# Mutating a nanobody against the phosphocarrier protein HPr

The target is an alphaproteobacterial HPr, a small protein that relays phosphoryl groups. The site spans two helices, the N-terminal strand and the acidic C-terminal tail.

Target sequence: MSENATGSATILDPTGLHARPAVKLARLAKTFDCSVEVAASPEGAWINAKSTNSLMKMKARNGAAIFIRARGAGADSAVCELVALISSNFGDD

Starting nanobody: QVQLVETGGGLVQPGGSLRLSCTASGFTFSPPYMRWVRQAPGKGLEWLSGITSYLGDTTYADSVKGRFTISRDNAKNTLYLQMNSLQPDDTAVYFCAALSPVVDPSTRFYTATEYWGQGTQVTVSS

All structures and binding effects here are computed, and none has been measured. Numbering is sequential along each chain, not Kabat or IMGT. Target residues are labelled HPr, and the rest belong to the nanobody. The parent sequence is the best design so far.

## Pro32→Met

When Pro32→Met is introduced into the starting nanobody, predicted binding declines. This CDR1 proline rests against HPr Ala84, and methionine also reaches HPr Glu81. The added contact doesn't explain the decline, though proline's rigidity may help shape the loop.

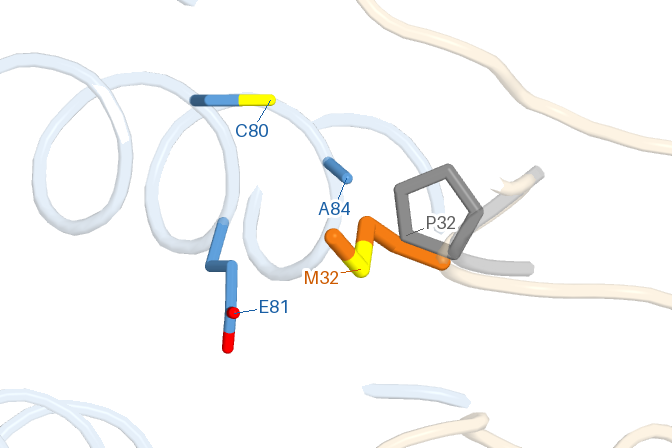
Pro32→Met beside HPr Glu81 and Ala84, with the old side chain gray, the new one orange and target residues blue. Throughout, dashed lines are the polar contacts of just the one model drawn; some don't hold up in repeat predictions, and the text doesn't count them.

## Tyr54→Lys

One would expect the Tyr54→Lys candidate to bind far more tightly than the parent sequence. In CDR2, tyrosine touches only HPr Leu28, whereas lysine lies along HPr Leu28, Thr31 and Phe32. Neighbouring Leu55 also gains contact with HPr Arg27 and Leu28. Lysine forms no salt bridge, so the benefit probably comes from its slender, flexible chain fitting this helix better than a ring does. The mutation is kept.

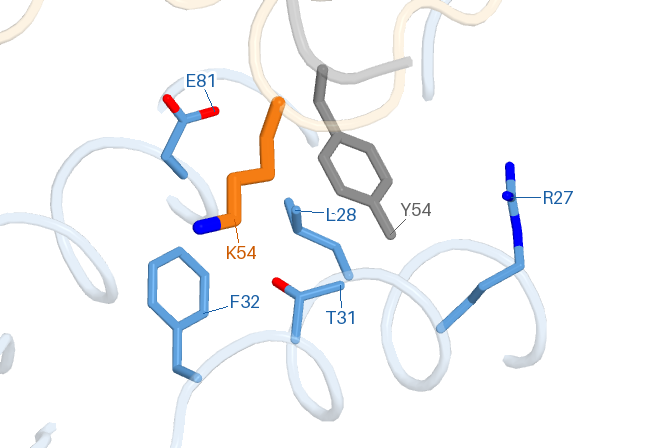
Tyr54→Lys with HPr Leu28, Thr31 and Phe32.

## Thr59→Leu

With Thr59→Leu, modelled binding comes out weaker than for the parent sequence. This CDR2 threonine touches HPr Gly91 and hydrogen-bonds to its backbone. Leucine preserves the packing but has no hydroxyl to make the bond, which is the likely cost.

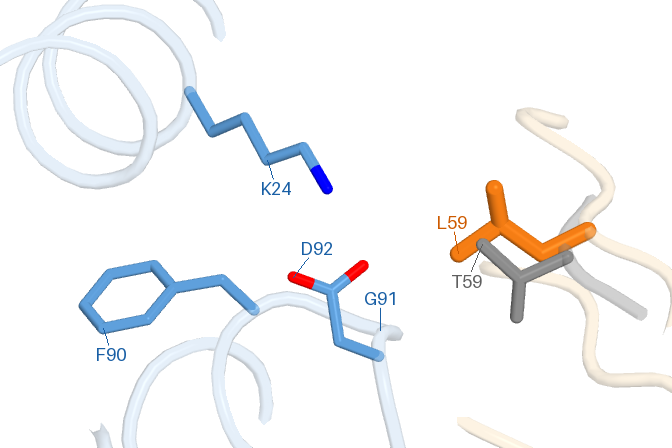
Thr59→Leu near HPr Gly91 and Asp92.

## Arg35→Val, Arg108→Pro and Tyr110→Phe

Following Arg35→Val, Arg108→Pro and Tyr110→Phe, the nanobody is predicted to bind far less tightly. In the parent sequence, Arg35 in CDR1 pairs with HPr Asp93. In CDR3, Arg108 pairs with HPr Glu3 and Asp76, and Tyr110 hydrogen-bonds to HPr Asp76. The mutations remove both positive charges and the hydroxyl, while proline may disturb backbone pairing with HPr Thr6. The candidate cannot be placed reliably on the target, so its contacts are unknown, and no single mutation can be blamed.

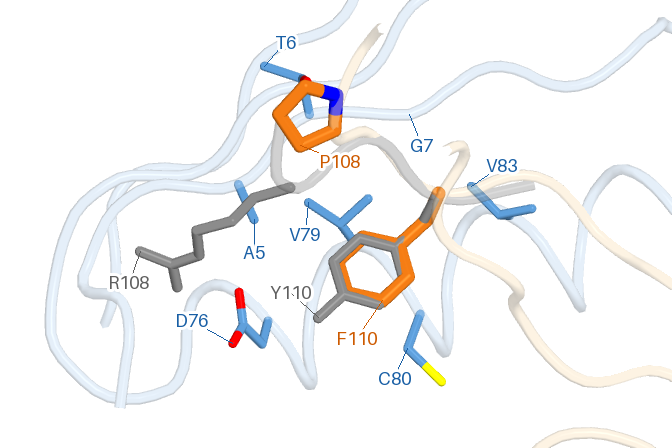
Tyr110→Phe and Arg108→Pro with HPr Thr6, Asp76 and Cys80.

## Phe29→Val

When Phe29→Val enters the parent sequence, computed binding holds about steady. Phenylalanine in CDR1 touches HPr Cys80, while valine finds no lasting partner, suggesting that this contact is dispensable. The mutation is not adopted.

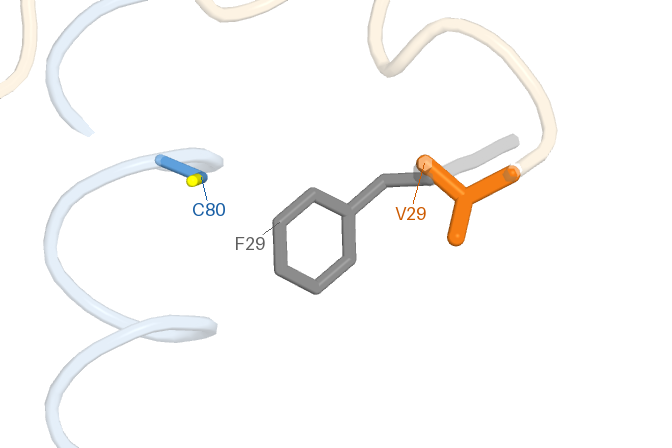
Phe29→Val near HPr Cys80.

## Phe109→His

The Phe109→His candidate would be expected to bind more tightly than the parent sequence. Either ring at this CDR3 position lies across HPr Thr6, Gly7 and Ser8, but histidine adds hydrogen bonds to HPr Thr6 and Ser8. Its ring nitrogens seem better matched to this polar strand. Pro101 also picks up HPr Val83, and His109 is carried forward.

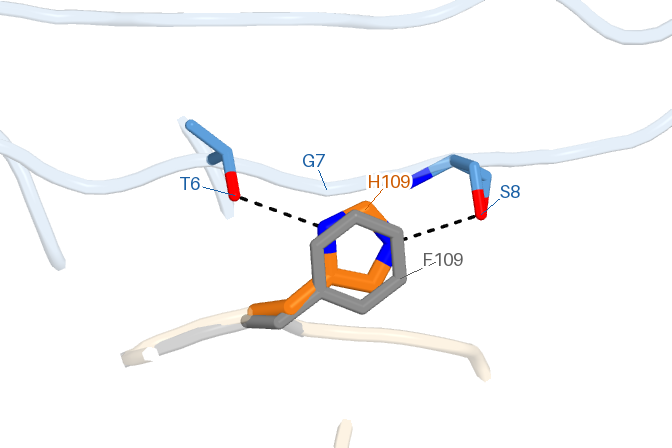
Phe109→His against HPr Thr6, Gly7 and Ser8.

## Leu55→Phe

With Leu55→Phe, predicted binding comes out weaker. The ring retains leucine's contacts with HPr Arg27 and Leu28 and adds HPr Thr31. However, Lys54 loses its packing against HPr Phe32, as does Thr59 against HPr Gly91, so the extra bulk may displace the rest of CDR2.

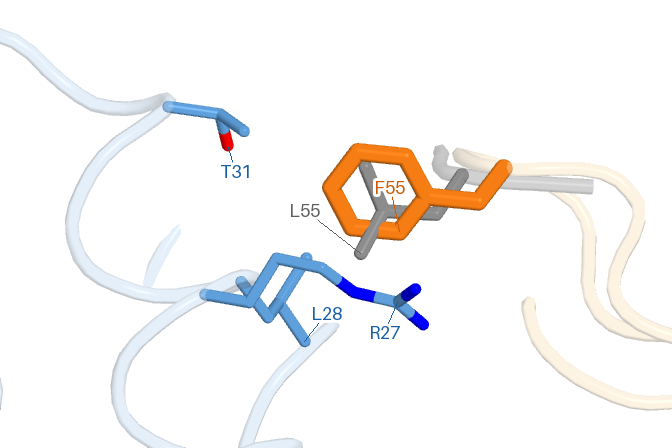
Leu55→Phe beside HPr Arg27, Leu28 and Thr31.

## Thr59→Lys

Following Thr59→Lys, the nanobody is expected to bind about as tightly as the parent sequence. Lysine trades threonine's contacts with HPr Gly91 for a salt bridge to HPr Asp92, but also approaches the positive HPr Arg20. Gains and losses plausibly cancel, and Thr59 stays.

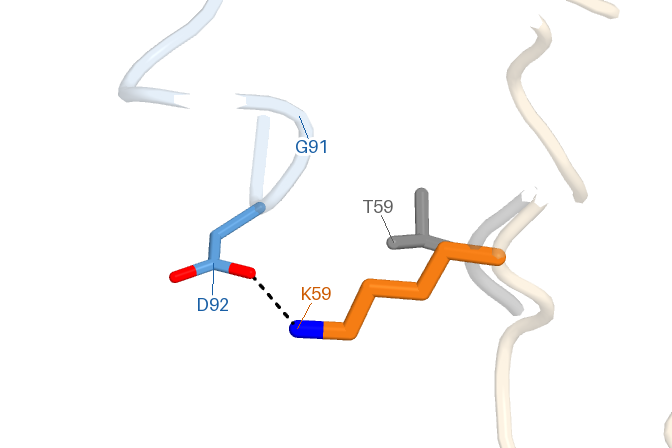
Thr59→Lys with HPr Gly91 and Asp92.

## Tyr33→Gln

When Tyr33→Gln is introduced, modelled binding declines. This CDR1 tyrosine spans HPr Ser88, Gly91 and Asp93, hydrogen-bonding to the last. Glutamine instead settles on HPr Ala84, Leu85 and Ser88, bonding to the serine. These helix contacts apparently cannot replace a hold on the tail.

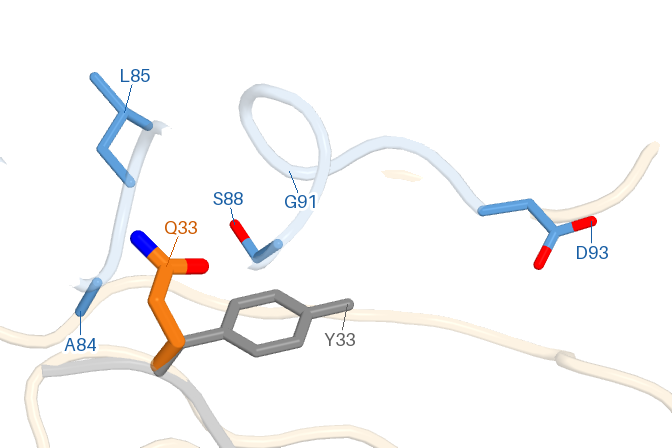
Tyr33→Gln among HPr Ala84, Ser88 and Asp93.

## Phe29→Ser, Pro101→Ala and Arg108→Asn

One would expect the candidate with Phe29→Ser, Pro101→Ala and Arg108→Asn to bind more tightly than the parent sequence. Ser29 lets go of HPr Cys80, while Ala101 in CDR3 retains proline's contacts with HPr Cys80 and Val83. Asn108 gives up arginine's salt bridges but keeps the backbone pairing with HPr Thr6. It also touches HPr Ala5 and hydrogen-bonds to HPr Ser2, Asp76 and the backbone of HPr Asn4. That compact polar network may help, although its effect isn't isolated. All three mutations are kept.

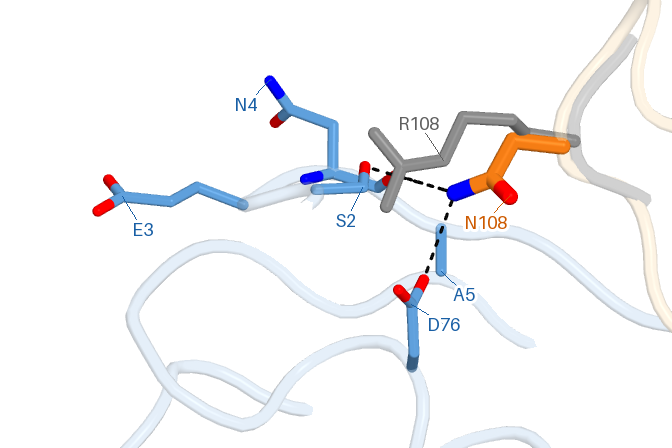
Arg108→Asn with HPr Ser2, Glu3, Asn4, Ala5 and Asp76.

## Tyr110→Leu

With Tyr110→Leu, computed binding is weaker than for the parent sequence. Leucine maintains the backbone bonds to HPr Thr6 and Ser8 and the packing against HPr Val79 and Cys80. It no longer reaches HPr Ala5 or Asp76, and Asn108 loses its bonds to the target's N-terminal segment. Tyrosine therefore seems to brace this part of CDR3.

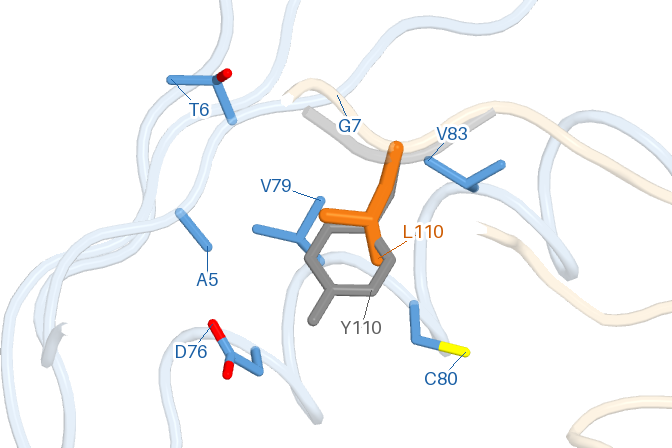
Tyr110→Leu beside HPr Ala5, Asp76, Val79 and Cys80.

## Tyr33→Asn, Asp57→Tyr and Tyr110→Thr

Following Tyr33→Asn, Asp57→Tyr and Tyr110→Thr, the nanobody is predicted to bind much less tightly. Asn33 contacts HPr Ala84 and Ser88 but misses the tail. In CDR2, Tyr57 swaps a salt bridge with HPr Arg27 for contact with HPr Lys24. Thr110 keeps its backbone pairing but loses HPr Asp76, and Pro32 comes away from its helix. Several anchors appear to weaken together, and their shares cannot be separated.

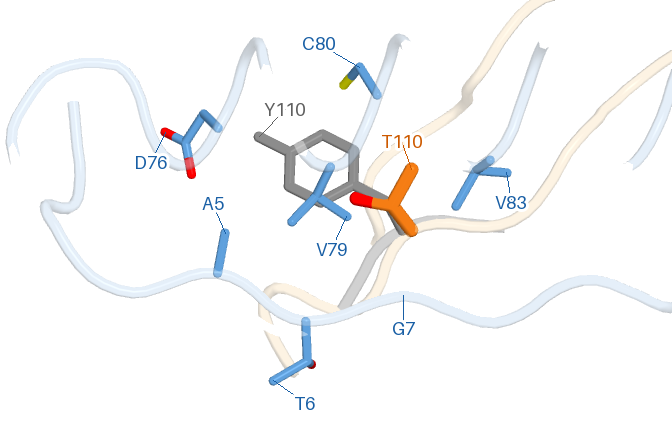
Tyr110→Thr with HPr Asp76, Val79, Cys80 and Val83.

## Ala101→Leu

When Ala101→Leu goes into the parent sequence, predicted binding falls sharply. Both side chains touch HPr Cys80 and Val83, but with leucine, Pro32 loses HPr Cys80 and Glu81, and Tyr33 loses its bond to HPr Asp93. Leucine is probably too large for the space and shifts the nanobody.

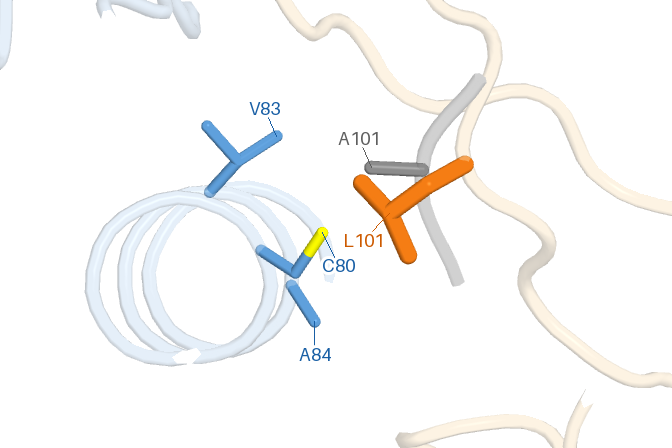
Ala101→Leu against HPr Cys80, Val83 and Ala84.

## Thr111→Asn

One would expect the Thr111→Asn candidate to bind about as tightly as the parent sequence. This CDR3 threonine only grazes HPr Ser8 and Val83. Asparagine hydrogen-bonds to HPr Ser8, perhaps merely replacing a bond to water. Thr111 stays.

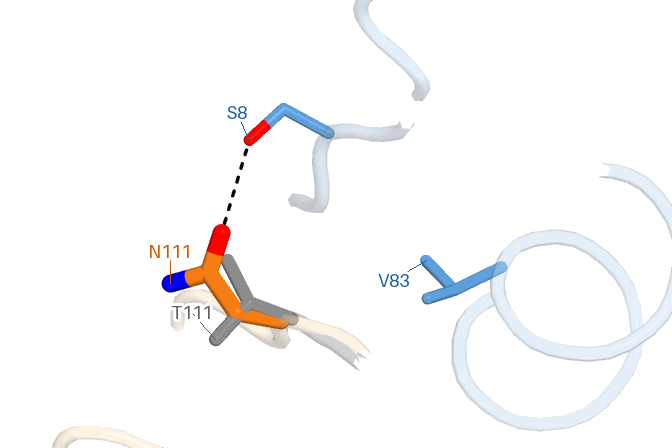
Thr111→Asn near HPr Ser8 and Val83.

## Tyr33→Phe, Thr59→Leu and Leu99→Asn

With Tyr33→Phe, Thr59→Leu and Leu99→Asn, modelled binding comes out weaker. The first two remove the hydroxyls that bond to HPr Asp93 and Gly91, and Arg35 loses its salt bridge too. In CDR3, Asn99 keeps HPr Ser88 but exchanges HPr Ser87 for HPr Ala84. A looser tail is a reasonable explanation, although only Thr59→Leu has been tried alone.

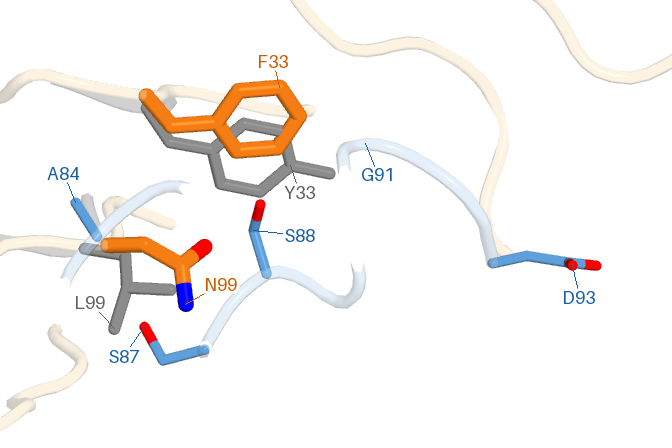
Tyr33→Phe and Leu99→Asn with HPr Ser87, Ser88 and Asp93.

## Arg35→His

Following Arg35→His, the nanobody is expected to bind less tightly. Histidine, shorter and mostly neutral, only brushes HPr Asp93, where arginine forms a salt bridge. Tyr33 also loses its bond to that aspartate, suggesting that arginine helps position the tail.

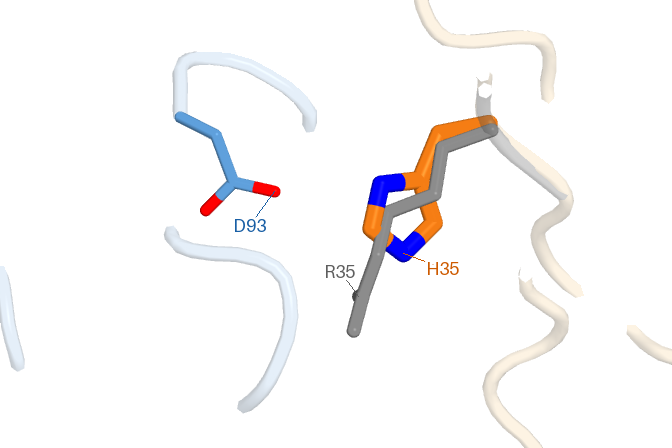
Arg35→His beside HPr Asp93.

## Ala101→Pro, Asn108→Arg and His109→Phe

When Ala101→Pro, Asn108→Arg and His109→Phe restore the starting CDR3, computed binding declines. Pro101 adds contact with HPr Ala84, and Arg108 regains its salt bridges but loses HPr Ser2 and Ala5. Phe109 cannot make histidine's hydrogen bonds to the strand, which probably contributes, given the earlier single mutation there.

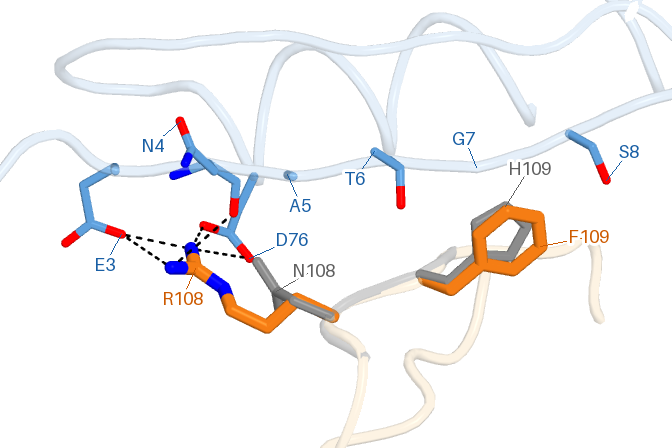
Asn108→Arg and His109→Phe with HPr Glu3, Thr6, Ser8 and Asp76.

## The final design and what HPr wants

The best design carries Phe29→Ser, Tyr54→Lys, Pro101→Ala, Arg108→Asn and Phe109→His. Its interface is modelled with confidence, and its predicted binding is far stronger than the starting nanobody's.

Final sequence: QVQLVETGGGLVQPGGSLRLSCTASGFTSSPPYMRWVRQAPGKGLEWLSGITSKLGDTTYADSVKGRFTISRDNAKNTLYLQMNSLQPDDTAVYFCAALSAVVDPSTNHYTATEYWGQGTQVTVSS

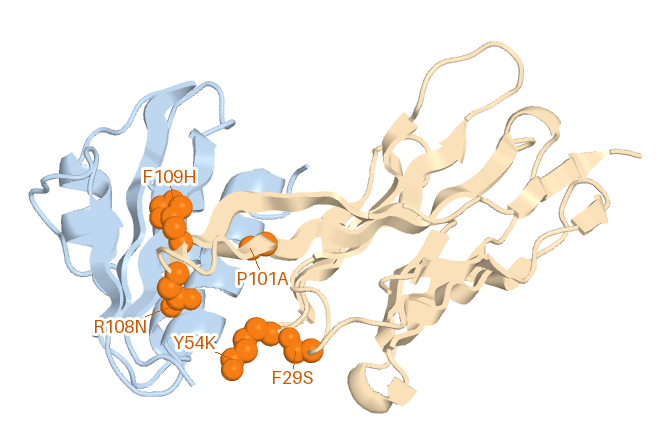
The final complex, with HPr pale blue, the nanobody pale orange and the mutated side chains as orange spheres.

Along the HPr strand, the predictions favor CDR3 backbone pairing, supported by a polar ring at nanobody position 109 and a tyrosine at 110 that reaches HPr Asp76. Asn108 and a small Ala101 are favored as part of a set with Ser29. Against the helices, they favor Pro32, a slender Lys54 and a medium-sized Leu55. At the tail, they favor Arg35 and Tyr33 holding HPr Asp93, with a polar partner at nanobody position 59.

The predictions argue against added bulk at nanobody positions 55 and 101, shorter side chains at 33, 35 and 110, and leucine at 59. Positions 29 and 111 look more tolerant. Judge any new contact by what it costs the rest of the interface.